The target is the eukaryotic small ribosomal subunit protein uS15.

Target sequence: MGRMHWLKLTSDDVKEQIFKLAKKGLTPSQIGVILRDSHGVAQVRFVTGNKILRILKSKGLAPDLPEDLYHLIKKAVAVRKHLERNRKDKDAKFRLILVESRIHRLARYYKTKRVLAPNWK

Starting binder sequence: ESEAERLRRERAEVLADEFFALAEQAKAGDDRAEEIRLYKRMRDIVRELSALGSQKPPPEWDEFVAELQ

A model of the two together, with the target as the first chain:
């Protein structure tokens, strides 16, 4: 019968929870899941007027890169390091090109959304 | 190495050279429609290399091209 607990949270209460969770090192995706699962906040944007990431940016708590772009870059670095030691691994060459192509396309998308600077590598 | 094996290896080398040249073209270009065409050709090259037995086909290439729309 405790279905009304999400109605008790104000915009400021939700923002404070967002900041607490971000300071613990949680990603925006993890914060959104916790708010939905623990506090019944299905759409932070409707309660606060802003997305979690924008709220974090206002306090300087936002990550430097989007999570999906960061993971692709880590993968590219790992494959490149492998190729430096194993220069004749042709399968890894093809995999590196795939990962770099995904990075290129995703970075262009984020530049059109102004998440990344237009001159970002 | 048999003659058939040598011909397959030489074909694979030609296809690999084309693949890497197409990758450079895709990175240098500004035309999104041409970029999509280049990536589709690269996918087709990977499929042919797999059929020749020279490369492990990454299923991620098919997914990547589908995501391009």
């Amino acid at each position: 019968m405790g279905r009304m607990h999400w109605l008790k949270l104000t915009s400021d209460d939700v923002k404070e929870q967002i900041f607490k969770l971000a300071k613990k090192g949680l990603t925006p995706s993890q914060i959104g899941v916790i708010l939905r699962d623990s506090h019944g906040v299905a759409q932070v944007r409707f309660v606060t007027g802003n997305k979690i990431l924008r709220i974090l940016k206002s306090k300087g708590l936002a990550p430097d890169l989007p999570e999906d772009l960061y993971h692709l870059i880590k993968k590219a670095v790992a494959v490149r390091k492998h190729l430096e030691r194993n220069r004749k691994d042709k399968d890894a060459k093809f995999r590196l090109i795939l990962v770099e192509s995904r990075i290129h396309r995703l970075a262009r998308y984020y530049k059109t959304k102004r998440v990344l600077a237009p001159n970002w590598k | 190495e048999s003659e058939a094996e040598r011909l397959r290896r030489e074909r694979a080398e030609v296809l690999a050279d084309e693949f890497f040249a197409l990758a450079e073209q895709a990175k240098a270009g500004d035309d999104r429609a041409e970029e999509i065409r280049l990536y589709k050709r690269m996918r087709d090259i990977v499929r042919e290399l797999s059929a020749l037995g020279s490369q492990k086909p990454p299923p991620e290439w098919d997914e990547f091209v589908a995501e391009l729309q």

Every structure and outcome here reflects a computed prediction of the interface, not a laboratory measurement.

## Step 1: F64A and E67W

In the binder's third helix, F64 packs against target L98, S101, R102 and R105, while E67 forms a salt bridge with target R102. With F64A and E67W, the design scores far below the start and has no reliable predicted placement. Lost packing, the lost charge pair or both could be responsible.

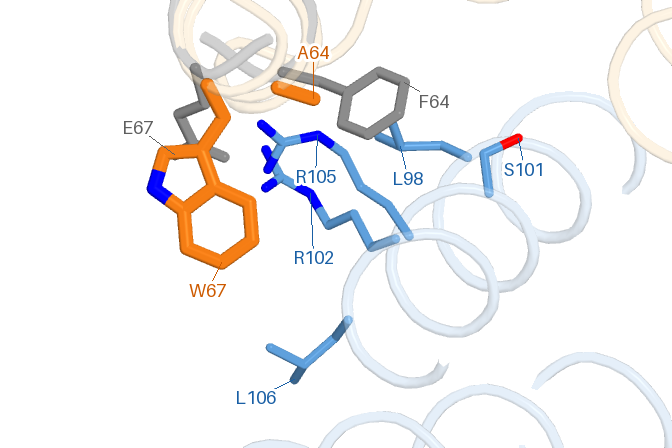
Binder F64A and E67W near target L98, S101, R102 and R105, with old side chains gray, new ones orange and target residues blue. Each close-up shows one of several predicted models, with close polar atoms joined by dashes; the discussion ignores those that don't recur across predictions.

## Step 2: F64D

F64D changes only the phenylalanine lying across target L98, S101, R102 and R105. It scores far below the starting design, and its pose is uncertain. Despite the nearby arginines, a short acidic side chain appears to be a poor replacement for nonpolar bulk.

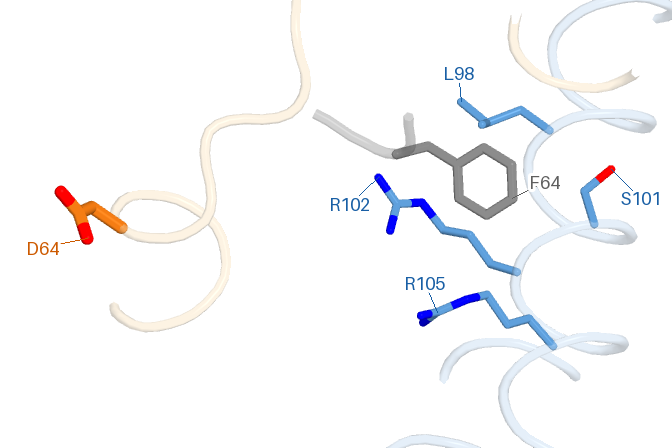
Binder F64D beside target L98, S101, R102 and R105.

## Step 3: F19S, A23M and M42H

These substitutions surround target I97. Binder F19 and A23 press against it from the first helix, F19 also meets target F94, and binder M42 grazes it from the second helix. The variant scores far below the start, with no dependable docking. The changes probably disrupt a nonpolar patch, though their effects cannot be separated.

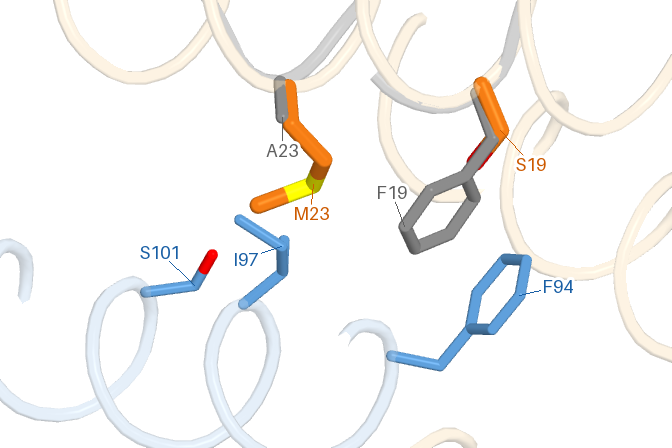
Binder F19S and A23M near target F94, I97 and S101.

## Step 4: V14A, F19Y and D62E

F19Y adds a hydroxyl to the ring touching target F94 and I97, while V14A and D62E alter binder residues with no consistent target contact. The result is a score far below the start and an unresolved pose. Burying the hydroxyl may be costly, but the other substitutions could also affect the binder's helices.

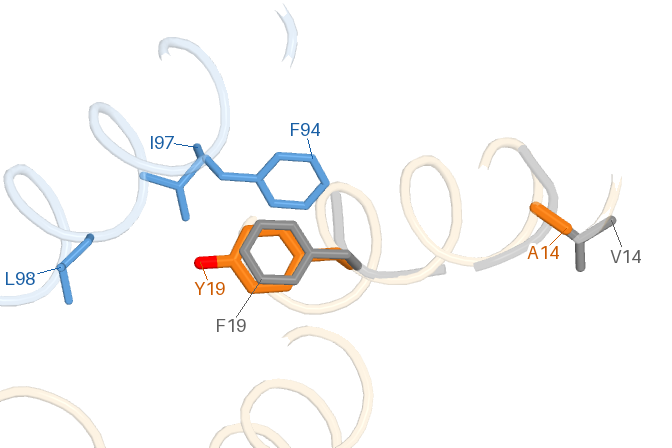
Binder F19Y and V14A, shown with target F94, I97 and L98.

## Step 5: F19M

F19M alone swaps the ring against target F94 and I97 for a flexible nonpolar chain. This scores far below the start, and no convincing complex emerges. Hydrophobicity alone seems insufficient here, suggesting that the shape of phenylalanine matters.

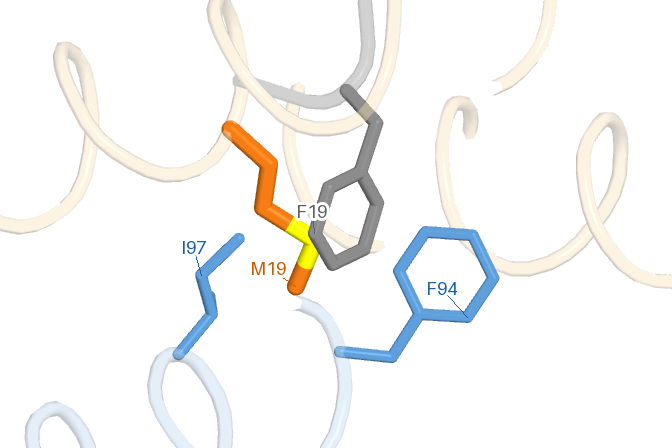
Binder F19M beside target F94 and I97.

## Step 6: Q55I

Q55I replaces a glutamine that rests on target F94 from the loop before the binder's third helix. It scores above the start and becomes the running best. The isoleucine keeps that contact, and its branched hydrocarbon probably suits the aromatic surface better than a polar amide does.

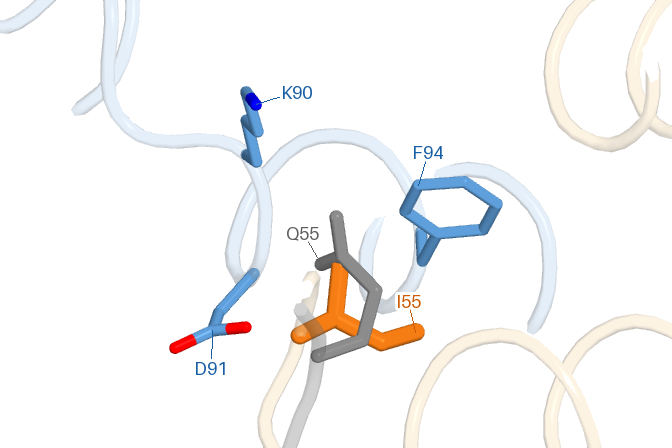
Binder Q55I near target K90, D91 and F94.

## Step 7: R32E and Y39Q

In the binder's second helix, R32 sits near the similarly charged target R105, and Y39 lies against target S101 and R105. Together, R32E and Y39Q score above the running best, and both are carried forward.

Binder E32 now leans on target R108, and Q39 hydrogen bonds to target R105. Hydrogen bonds also appear from the binder's D30 backbone to target R108 and from binder E35 to target H104. Relief of charge repulsion is a plausible cause, although neither substitution is isolated.

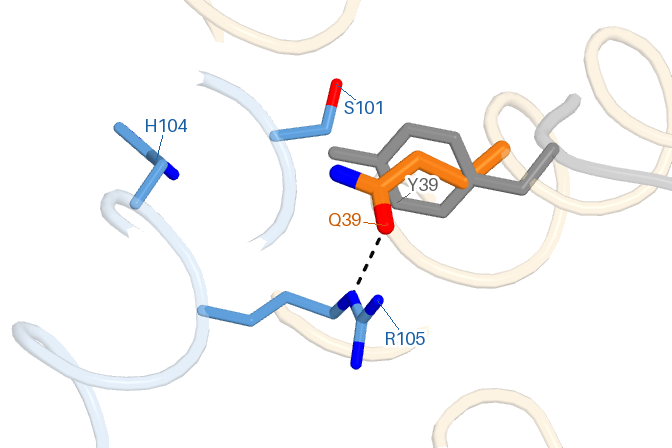
Binder Y39Q near target S101, H104 and R105.

## Step 8: E32R, Q39Y and S54R

E32R and Q39Y reverse the previous changes beside target R108 and R105, while S54R replaces a loop serine hydrogen bonded to target K90. The combination scores below the running best. Binder R32 again faces target R105, Y39 returns to target S101, and binder R54 finds no steady partner. Renewed repulsion and lost hydrogen bonds may outweigh the gains, which include a salt bridge from binder K27 to target E100.

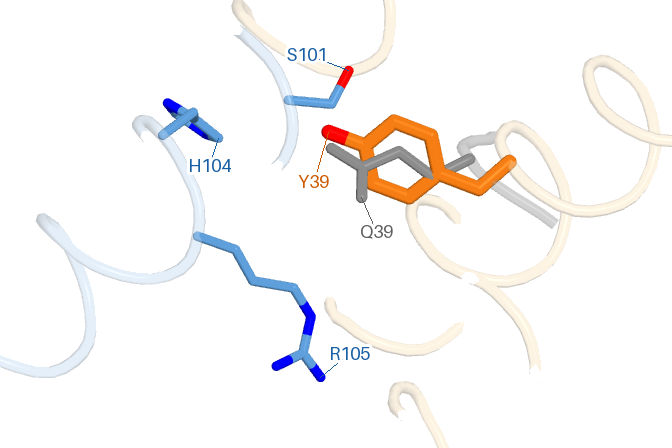
Binder Q39Y near target S101, H104 and R105.

## Step 9: P58I

Binder P58, just before the third helix, nestles against target R95 and L98. On its own, P58I scores far below the running best and leaves the binder's placement uncertain. In this sequence, proline's rigidity may help hold the loop in position.

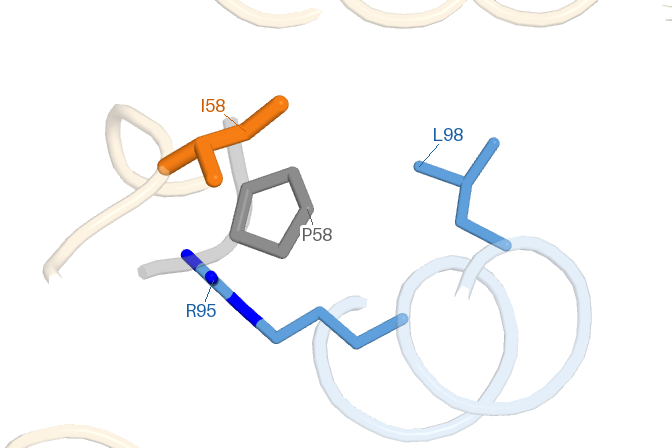
Binder P58I beside target R95 and L98.

## Step 10: D30G and I36D

D30G alters a residue in the binder's first loop whose backbone hydrogen bonds to target R108. I36D puts a charge on a second-helix position that only brushes target R105. The pair scores far below the running best, without a trustworthy pose. Glycine could loosen the loop, and aspartate could destabilize the helix.

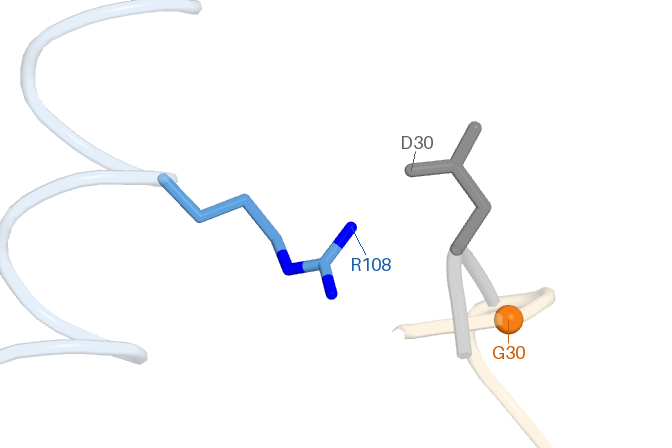
Binder D30G beside target R108.

## Step 11: F20W, A26G and I55V

F20W enlarges a first-helix ring set against target K93, F94 and I97. A26G trims a residue skimming target H104, and I55V shortens one touching target K90 and F94. Their combined score falls far below the running best, and no clear docking is predicted. Crowding, a less stable helix and reduced loop packing are all possible causes.

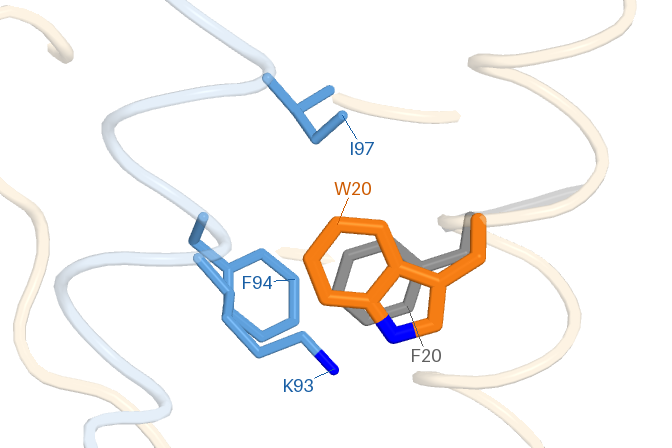
Binder F20W near target K93, F94 and I97.

## Step 12: G29Q and E60D

G29Q adds a side chain to a loop position grazing target R108, and E60D shortens a third-helix glutamate that bridges to target K75 and R95. This design scores far below the running best. Binder D60 keeps only the salt bridge to target R95, binder Q29 makes no lasting contact, and the hydrogen bonds from binder D30 and S54 disappear. The loop may need glycine's flexibility, or the shorter acid may lack reach.

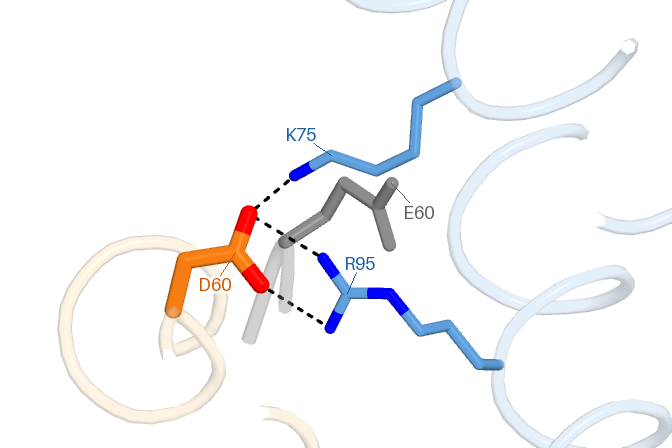
Binder E60D near target K75 and R95.

## Step 13: K27L, Q39Y and P58I

K27L replaces a first-helix lysine that scarcely reaches target H104. Q39Y removes the amide bonded to target R105, and P58I changes the proline against target R95 and L98. The trio scores above the running best and takes its place.

Binder L27 packs across target E100, S101 and H104, Y39 meets target S101, and I58 touches target R95. Binder E32 gains a salt bridge to target R105, and the binder's G29 backbone bonds to target H104. The leucine's broader packing is an attractive explanation, but its contribution is not isolated. Since P58I scores far below the running best when made alone, its effect evidently depends on the surrounding sequence.

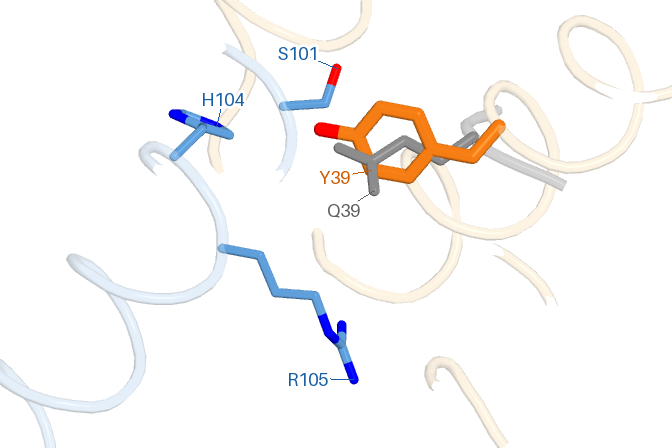
Binder Q39Y alongside target S101, H104 and R105.

## Step 14: F64L

F64L puts a smaller nonpolar side chain in place of the ring spanning target L98, S101, R102 and R105. It scores about level with the running best and is not kept. Leucine still touches target L98 and R102, which suggests that moderate hydrophobic bulk is enough here without an aromatic ring.

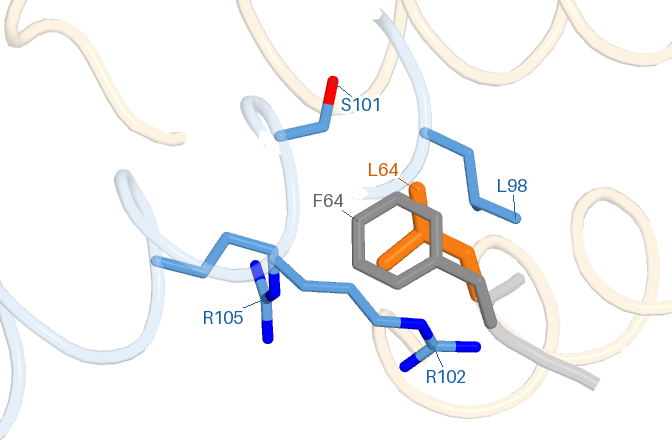
Binder F64L beside target L98, S101, R102 and R105.

## Step 15: E35Q, K56E and F64I

E35Q neutralizes a second-helix glutamate that hydrogen bonds to target H104 and pairs with target R108. K56E reverses a loop charge beside target D91, and F64I replaces the ring over target L98 and its neighbors. The variant scores below the running best.

Binder I64 and E56 retain their predecessors' contacts, and Q35 hydrogen bonds to both target partners. However, binder positions 30, 32 and 35 lose their salt bridges to target R105 or R108, so weaker charge pairing may explain the drop.

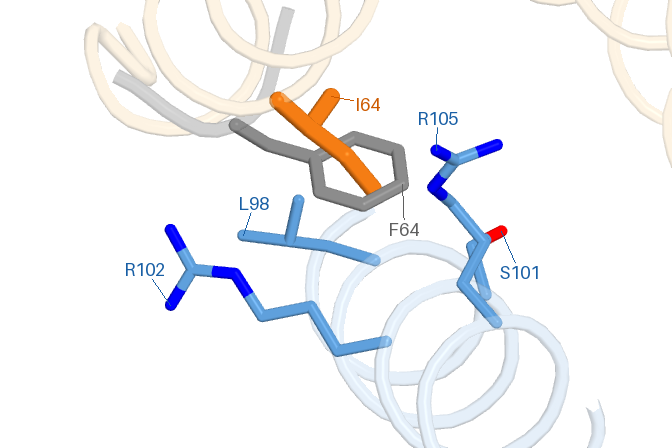
Binder F64I beside target L98, S101, R102 and R105.

## Step 16: F20I, E63R and F64Y

F20I removes the ring against target K93, F94 and I97. E63R reverses a charge at the edge of target R102, and F64Y adds a hydroxyl to the ring reaching from target L98 to R105. Together they score far below the running best. Binder I20 touches only target K93, and binder Y64 loses target R105. Reduced packing on target F94 and I97 is a likely contributor, though any of the substitutions could matter.

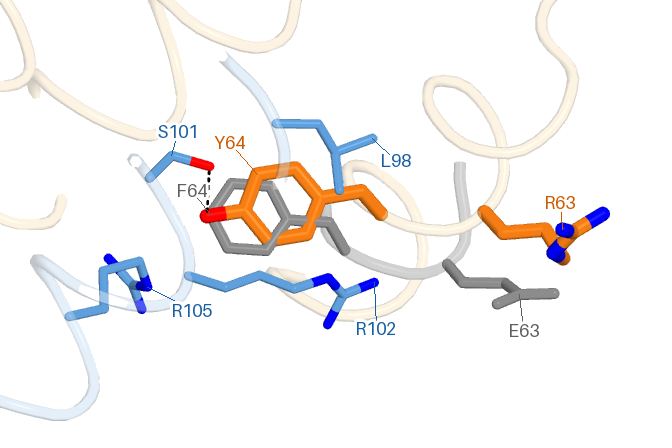
Binder F64Y and E63R near target L98, S101, R102 and R105.

## Step 17: W61Y

In the third helix, binder W61 hydrogen bonds to the backbone of target F94 and covers target I97 and L98. W61Y scores about the same as the running best, so tryptophan stays. Tyrosine packs against target F94 and L98 and bonds to their backbones. Either aromatic hydrogen bond donor appears to serve.

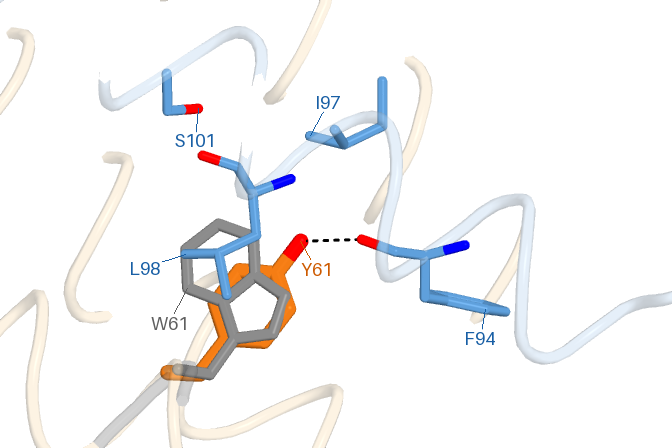
Binder W61Y near target F94, I97, L98 and S101.

## Step 18: A26V

A26V enlarges a first-helix residue whose backbone hydrogen bonds to target H104. The score is essentially unchanged, and the running best keeps alanine. The bond persists with valine, presumably because it does not involve the side chain.

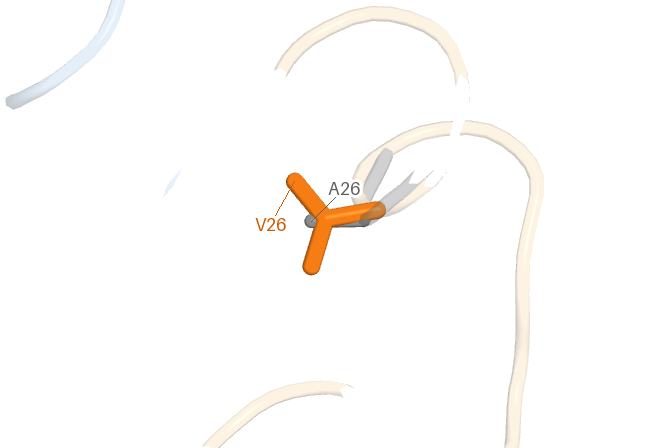
The A26V substitution in the binder.

## Step 19: Y39S

Y39S removes the binder ring resting on target S101. The variant scores on a par with the running best and is not adopted. Serine makes no consistent target contact, so the tyrosine's packing seems to contribute little in this design.

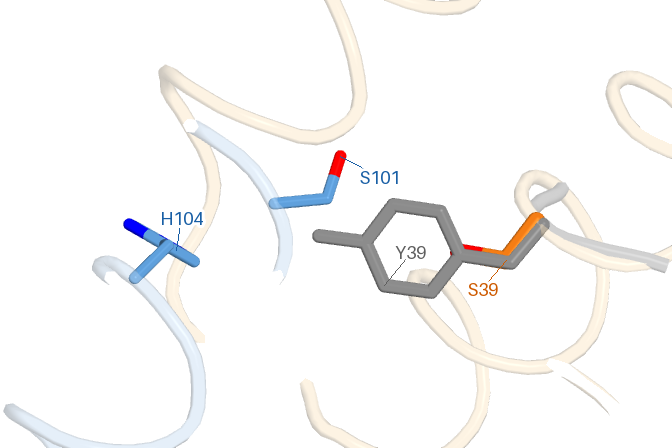
Binder Y39S near target S101 and H104.

## What the predictions favor

The overall best is the design from step 13, which scores far above the start. It carries K27L, R32E, Q55I and P58I, with position 39 back at tyrosine.

Final binder sequence: ESEAERLRRERAEVLADEFFALAEQALAGDDEAEEIRLYKRMRDIVRELSALGSIKPIPEWDEFVAELQ

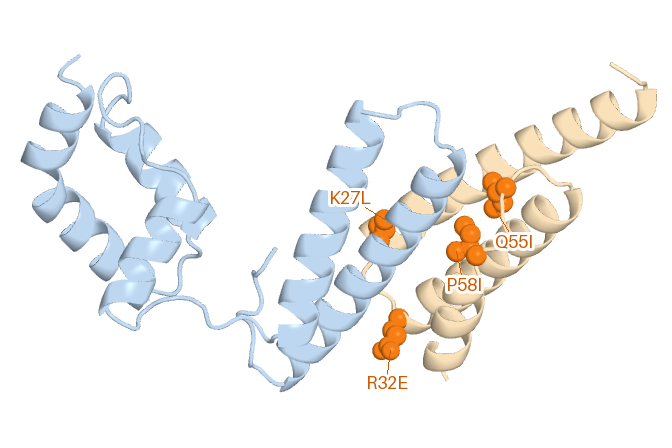
The final complex, with the target pale blue, the binder pale orange and side chains that differ from the start as orange spheres.

The predictions favor nonpolar cover over the target's helical patch of F94, I97 and L98, supplied chiefly by binder positions 19, 20, 55, 61 and 64. Phenylalanine is preferred at 19 and probably at 20, which changes only alongside other positions. Isoleucine is favored over glutamine at 55. Position 61 accepts tryptophan or tyrosine, and 64 accepts phenylalanine or leucine.

Around this patch, the target is largely positive. The best model places binder D30, E32 and E35 by target R105 and R108, binder E60 by target R95, and binder E67 by target R102. Binder L27 extends the packing toward target H104. Support for these choices comes from contacts and combined substitutions, so it is less direct. Binder position 39 tolerates serine, and 26 tolerates valine.

The predictions argue against replacing binder F19, putting aspartate at 64 and, more tentatively, facing the target's arginines with positive side chains or removing their acidic partners. Loop substitutions need to be judged in the full sequence, as the contrasting results with P58I show.